# Reading mutations in a nanobody against an EthD domain-containing protein

The target is an EthD domain-containing protein from Eurotiomycetes.

Target sequence: MASHARQPYIRIQWFLKRKEGMSPEHFHAYWAKEHADFALSLPGFKQIAKRYTQYQEKAKVLGLPLIVGSDGQPFDGTAEMLVESVEEYVKHMSQDEIVQAIIKDAANFMGEGAHVMVGYETLQLGEPVPGLPKDNHFRL

Starting nanobody, numbered sequentially along the chain: QLQLVESGGGLVQAGGSMRLSCAASGTISDYIMGWHRQAPGKQRELVAKIDEGRTNYDDSVKGRFTISRDNTKNTVYLQMNSLKVEDTAVYYCAATPKSFPLIAYWGQGTQVTVSS

Predicted starting complex, target first:
Amino acid sequence: MASHARQPYIRIQWFLKRKEGMSPEHFHAYWAKEHADFALSLPGFKQIAKRYTQYQEKAKVLGLPLIVGSDGQPFDGTAEMLVESVEEYVKHMSQDEIVQAIIKDAANFMGEGAHVMVGYETLQLGEPVPGLPKDNHFRL
Amino acid sequence: QLQLVESGGGLVQAGGSMRLSCAASGTISDYIMGWHRQAPGKQRELVAKIDEGRTNYDDSVKGRFTISRDNTKNTVYLQMNSLKVEDTAVYYCAATPKSFPLIAYWGQGTQVTVSS
Repeated sequence: MASHARQPYIRIQWFLKRKEGMSPEHFHAYWAKEHADFALSLPGFKQIAKRYTQYQEKAKVLGLPLIVGSDGQPFDGTAEMLVESVEEYVKHMSQDEIVQAIIKDAANFMGEGAHVMVGYETLQLGEPVPGLPKDNHFRL
Repeated sequence: QLQLVESGGGLVQAGGSMRLSCAASGTISDYIMGWHRQAPGKQRELVAKIDEGRTNYDDSVKGRFTISRDNTKNTVYLQMNSLKVEDTAVYYCAATPKSFPLIAYWGQGTQVTVSS
């Protein structure tokens, strides 16, 4: 694999905060199971999201510097989603039915102040993500 | 389900002023509220957004436009001063949940036409 290889997908990275008053244990359990099941059940989600992974906050346990939001409070986890078109993702996921469902589910475990980072990946070391389509089709 | 209805658009001469309003059908305090615009043949672009008291503006409108919100009336405003022909567009109100960015409720839009 040549260095500097742009991957043929757009990465969406969410940085999440748990609902106020919710224990970290309860947040992680709901996010990993109930929320994951919910997200995978949304119409069109599995067609748009080519990969979806969740990462629980670990830096605090290891005594490492925390990633914090604009309010100075740390995030409780991060999620990765690989999509072919962020424009199609936003258009699809902003349909009234889907937005209403997402807001209702998020109220069970998420707090305010989530951040998102959207961009391309450049592979510098290692192998491409296996099992993903090879075409680099950018969408609106 | 949150519904957004824009009003206040119309025809105005360059150099003039106009105030847009966005009435929400429910509580907006848990949302980042924003105004976007779409000129003919162009993509929709963010004009201004407000998260509590924090505001952000596109460089093309900075110093001329002011976004504000009234949570008790569930209404967001865009005061537009020193209007230019380039500001001609359909203006859309958007409500993005603070807990889940990248999704939004959208209004149907209001036309703003700036004549020279």

Every structure here, and every gain, loss or lack of change in binding, is computed rather than measured.

## Step 1: p.Leu102Met

How would p.Leu102Met, in the binder's CDR3, change the interaction with the target? It is predicted to make little difference, so the starting design remains the reference, the best design so far.

Leu102 packs against the target's Ile12, Trp14, Tyr89, Val90, Val116 and Val118. Methionine keeps these contacts except Val90 and Val118, suggesting that this hydrophobic patch accepts another nonpolar side chain of similar size.

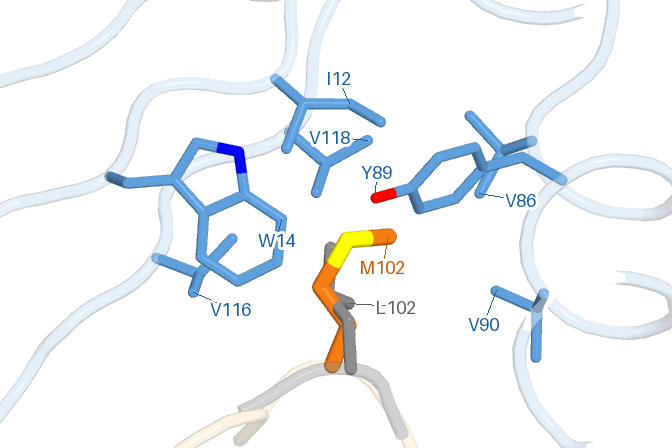
Binder p.Leu102Met near target Ile12, Trp14, Tyr89 and Val116, with the old side chain gray, the new one orange and target residues blue. Each close-up shows one of several predicted models, with close polar atoms joined by dashes; the description keeps to bonds found in a majority of the models.

## Step 2: p.Ser99Thr and p.Tyr105Asp

What are the CDR3 mutations p.Ser99Thr and p.Tyr105Asp likely to do to binding? They are expected to diminish it, and neither is kept.

Binder Ser99 only grazes the target around Ala106 and Met110, while Tyr105 rests on target Val99 and Ile103. The variant cannot be placed reliably. A charge beside those nonpolar residues may be costly, but the two effects cannot be separated.

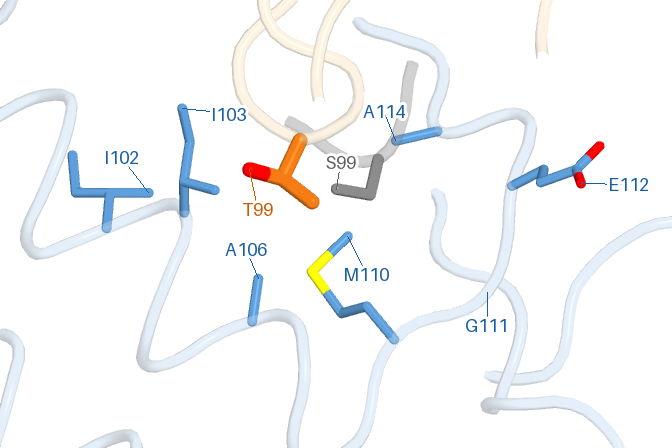
Binder p.Ser99Thr with target Ala106, Met110, Gly111 and Glu112.

## Step 3: p.Tyr31Gln and p.Arg54Asn

Would you expect p.Tyr31Gln in CDR1 and p.Arg54Asn in CDR2 to destabilise the complex? Yes, it is predicted to be less stable, so the reference stands.

Binder Tyr31 brushes target Ile103, and binder Arg54 hardly reaches target Ser70. The variant's pose is uncertain, and such faint contacts do not explain the loss.

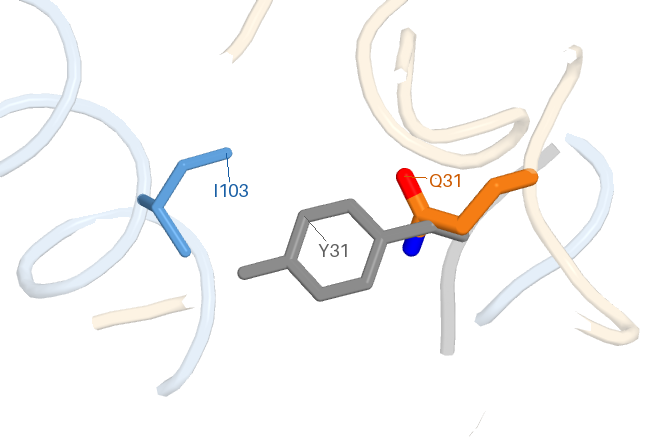
Binder p.Tyr31Gln beside target Ile103.

## Step 4: p.Ser99Phe

How would p.Ser99Phe in CDR3 change the interaction? It is predicted to strengthen it greatly, and this variant becomes the reference.

Where serine made only glancing contact, phenylalanine packs against target Ala106, Ala107, Met110 and Gly111. The ring probably covers nonpolar surface that serine left open. The pose also shifts: binder Gln1 meets target Ser94, and binder Gln1 and Leu2 gain backbone hydrogen bonds to target Asp96. Binder Asp30 leaves the like charge of target Glu112, although binder Lys98 and Leu102 lose some packing.

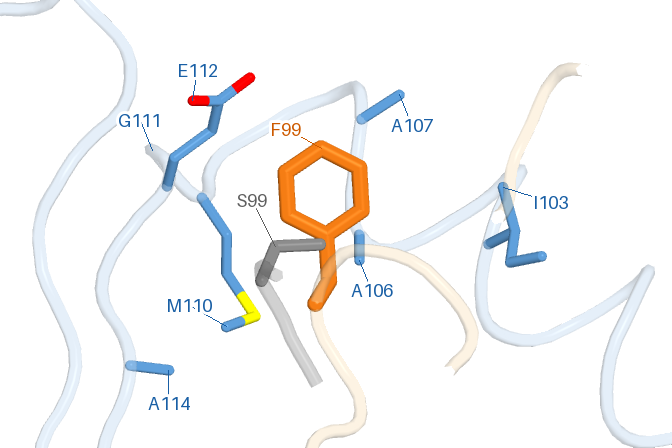
Binder p.Ser99Phe with target Ala106, Ala107, Met110 and Gly111.

## Step 5: p.Arg54Asp and p.Phe99Ile

What are p.Arg54Asp and p.Phe99Ile likely to do to binding? Predicted binding falls sharply, and both are dropped.

In the reference, binder Arg54 forms a salt bridge with target Glu112. No dependable pose emerges for the variant, but aspartate could repel that glutamate, and isoleucine may cover less of the target than the Phe99 ring does.

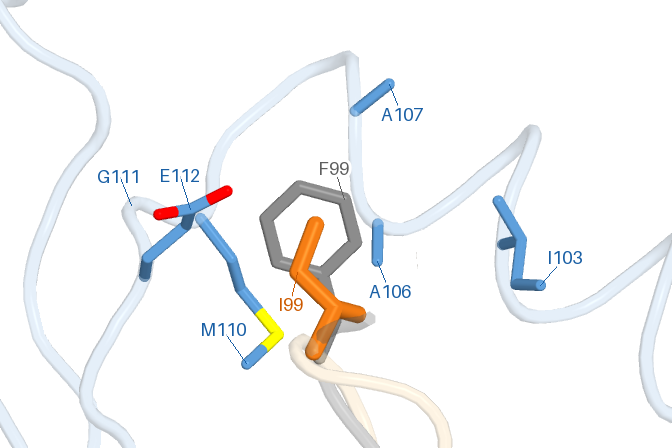
Binder p.Phe99Ile near target Ala106, Ala107 and Met110.

## Step 6: p.Asp51His and p.Phe99Leu

Would you expect p.Asp51His in CDR2, together with p.Phe99Leu, to destabilise the complex? Yes, the modelled complex is less stable, and the reference is unchanged.

Histidine removes a negative charge near target Glu112 but scarcely contacts it. Leucine keeps target Ala106 and Ala107 while trading Met110 and Gly111 for Glu112. Losing the ring plausibly outweighs any relief from repulsion.

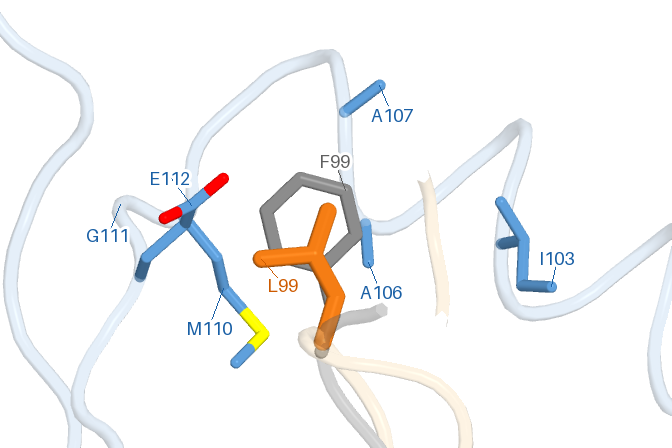
Binder p.Phe99Leu with target Ala106, Ala107, Met110 and Glu112.

## Step 7: p.Tyr31Phe and p.Arg54Lys

How would p.Tyr31Phe and p.Arg54Lys change the interaction? Its computed strength stays about the same, and neither is carried forward.

Binder Tyr31 loses its hydrogen bond to target Gln100, and binder Arg54 its salt bridge to target Glu112. Both replacements make only light contact, which suggests that these polar links contribute little.

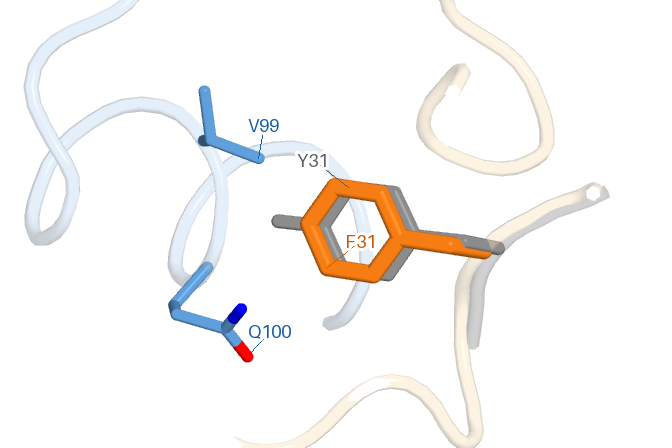
Binder p.Tyr31Phe beside target Val99 and Gln100.

## Step 8: p.Pro97Trp and p.Ile103Met

What are p.Pro97Trp and p.Ile103Met, both in CDR3, likely to do to binding? They are predicted to diminish it severely, so the reference holds.

Binder Pro97 lies against target Val99 and Ile103, while the binder's own Ile103 meets target Met93 and Ser94. The variant has no trustworthy pose. Exchanging a compact, rigid proline for bulky tryptophan may distort the loop, though methionine could share the blame.

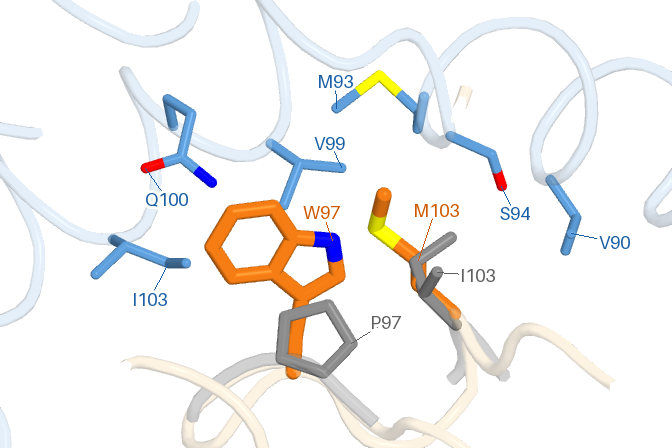
Binder p.Pro97Trp and p.Ile103Met laid onto the reference pose, with target Met93, Ser94, Val99 and Ile103.

## Step 9: p.Phe99Leu and p.Tyr105Trp

Would you expect p.Phe99Leu and p.Tyr105Trp to destabilise the complex? Yes, its predicted stability drops, and the pair is set aside.

In a shifted pose, binder Leu99 keeps target Met110 and makes a backbone hydrogen bond to target Trp14, but leaves Ala106, Ala107 and Gly111. Binder Trp105 contacts target Ser94 and Val99, without tyrosine's hydrogen bond to the Ser94 backbone. The new contacts apparently fail to compensate.

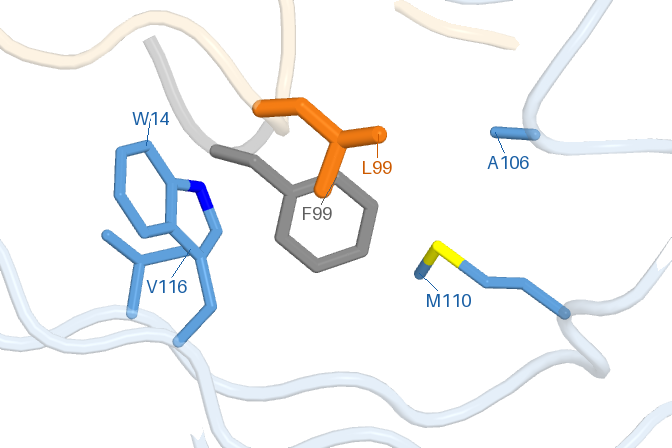
Binder p.Phe99Leu, with the old binder laid onto the new pose, near target Trp14, Ala106, Met110 and Val116.

## Step 10: p.Phe99Ile and p.Ile103Leu

How would p.Phe99Ile and p.Ile103Leu change the interaction? They are expected to weaken it greatly, and neither is retained.

Binder Ile99 reaches target Ile103, Ala106 and Met110 but misses Ala107 and Gly111. At binder position 103, packing against target Met93 and Ser94 gives way to marginal contact with Ser94 and Val99. Both replacements are hydrophobic, so shape seems to matter too.

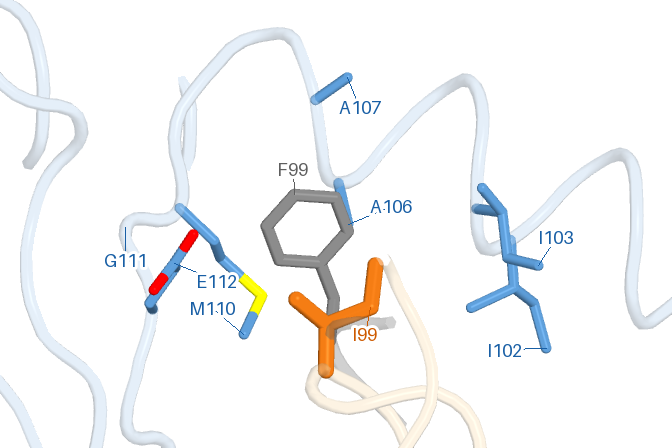
Binder p.Phe99Ile with target Ile103, Ala106, Ala107 and Met110.

## Step 11: p.Asp51Asn and p.Phe100Leu

What are p.Asp51Asn in CDR2 and p.Phe100Leu in CDR3 likely to do to binding? They are predicted to enhance it, and both join Phe99 in the new reference.

Asparagine replaces a like-charge encounter with a hydrogen bond to target Glu112. Leucine gives up target Trp14, Tyr89 and Met93, keeps Ile102 and adds Val99. Nearby, binder Pro101 takes over target Trp14 from binder Leu102, which gains target Val116 and Val118. The benefit could come from removing the charge, repacking the loop, or both.

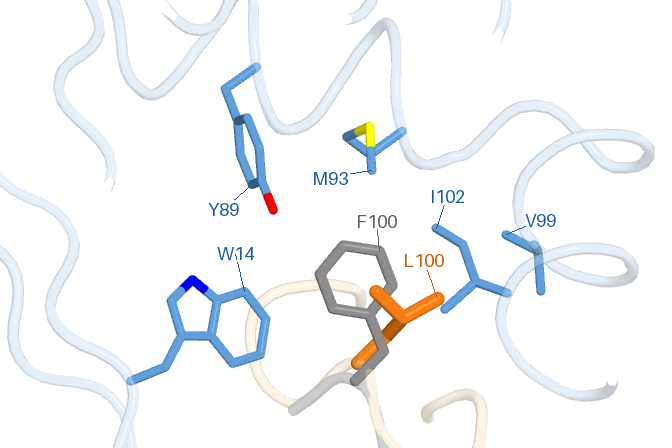
Binder p.Phe100Leu with target Trp14, Tyr89, Met93, Val99 and Ile102.

## Step 12: p.Asp30Tyr

Would you expect p.Asp30Tyr in CDR1 to destabilise the complex? Yes, that is the prediction, so Asp30 stays.

Tyrosine retains aspartate's contact with target Ile103 and adds Ala107. However, binder Phe99 loses that same alanine, binder Gln1 leaves target Ser94, and binder Arg54 loses its salt bridge. The new ring may compete with Phe99 for space.

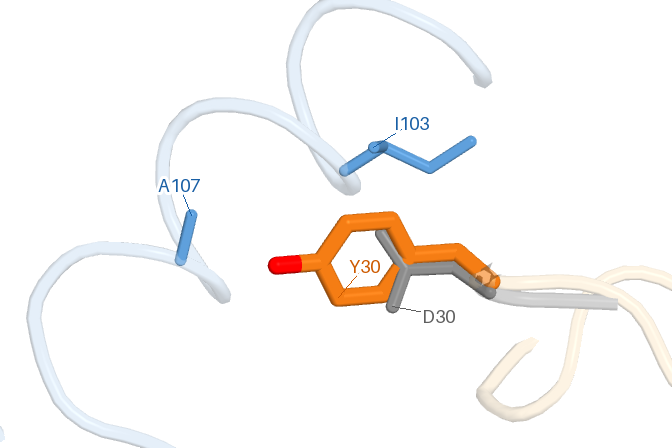
Binder p.Asp30Tyr, with the old binder laid onto the new pose, beside target Ile103 and Ala107.

## Step 13: p.Leu102Asn

How would p.Leu102Asn change the interaction? The modelled interaction weakens, and the reference keeps leucine.

Binder Leu102 sits against target Ile12, Tyr89, Val116 and Val118, whereas asparagine holds only Val116. Since methionine is tolerated in step 1, a shorter, polar side chain is probably a poor match for this patch.

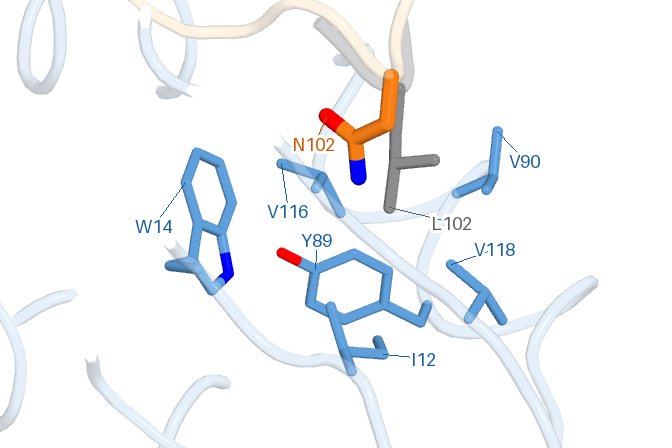
Binder p.Leu102Asn with target Ile12, Tyr89, Val116 and Val118.

## Step 14: p.Leu100Arg

What is p.Leu100Arg likely to do to binding? It is expected to reduce it, and is not adopted.

Arginine keeps target Ile102, exchanges Val99 for Trp14 and forms a hydrogen bond to Tyr89. Bringing a charge into these largely nonpolar surroundings may cost more than that bond returns.

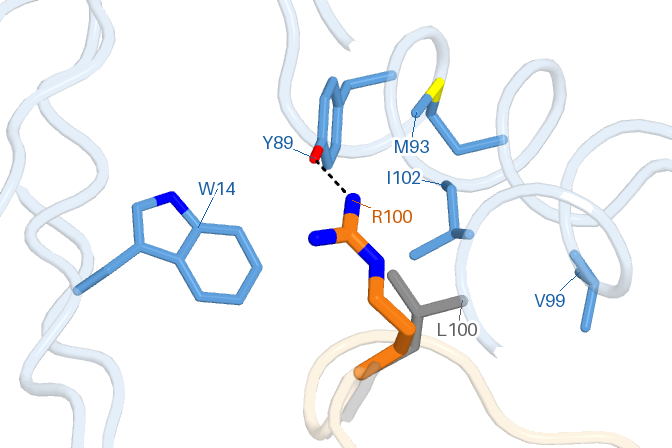
Binder p.Leu100Arg with target Trp14, Tyr89, Val99 and Ile102.

## Step 15: p.Thr96Ile and p.Pro101Leu

Would you expect the CDR3 mutations p.Thr96Ile and p.Pro101Leu to destabilise the complex? Yes, computed stability falls, and the reference remains.

Neither residue at binder position 96 contacts the target consistently. Binder Pro101 packs against target Trp14 and Val116, while leucine trades Trp14 for Ala114 and His115. Losing proline's rigidity or its tryptophan contact may matter, as may an indirect effect of Ile96.

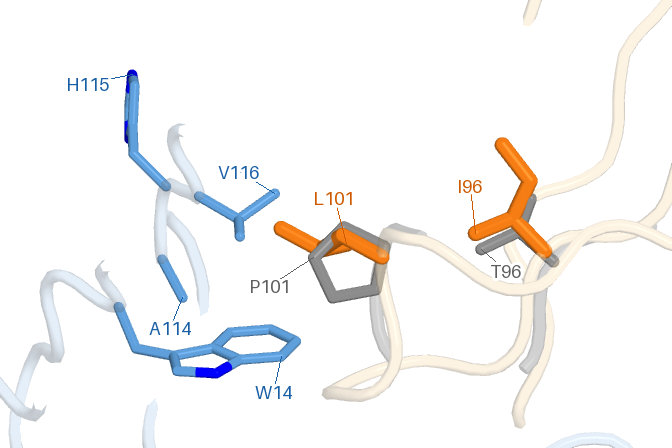
Binder p.Thr96Ile and p.Pro101Leu with target Trp14, Ala114, His115 and Val116.

## The design with p.Asp51Asn, p.Ser99Phe and p.Phe100Leu

The best of the series is the variant from step 11. It is predicted to bind far better than the start, with moderate confidence in its modelled interface.

Final sequence: QLQLVESGGGLVQAGGSMRLSCAASGTISDYIMGWHRQAPGKQRELVAKINEGRTNYDDSVKGRFTISRDNTKNTVYLQMNSLKVEDTAVYYCAATPKFLPLIAYWGQGTQVTVSS

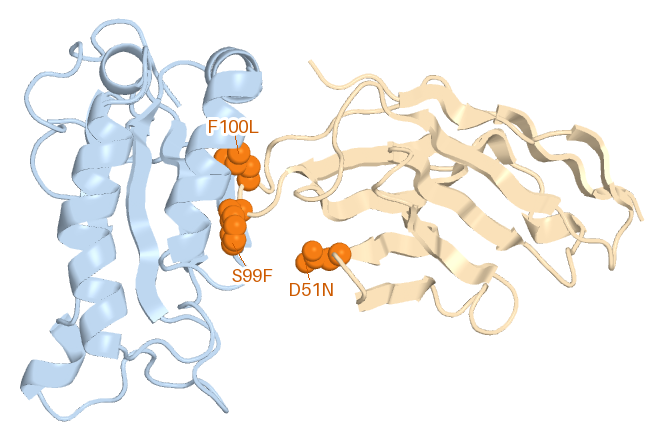
The whole final complex, with the target pale blue, the binder pale orange and the side chains that differ from the start as orange spheres.

## What this target wants from a binder

The predictions favor an interface carried by a hydrophobic CDR3. The clearest preference is phenylalanine at binder position 99, against target Ala106, Ala107 and Met110. Variants with leucine or isoleucine there fare worse, although each carries a second mutation. Binder position 102 suits leucine or methionine, facing target Ile12, Tyr89 and Val116. Binder Leu100, against target Val99 and Ile102, is favored together with neutral Asn51 beside target Glu112.

The predictions also favor keeping binder Pro97, Pro101, Ile103 and Tyr105, on evidence from paired mutations only. They argue against arginine at binder position 100, asparagine at 102, tyrosine at 30 and, more tentatively, acidic side chains near target Glu112.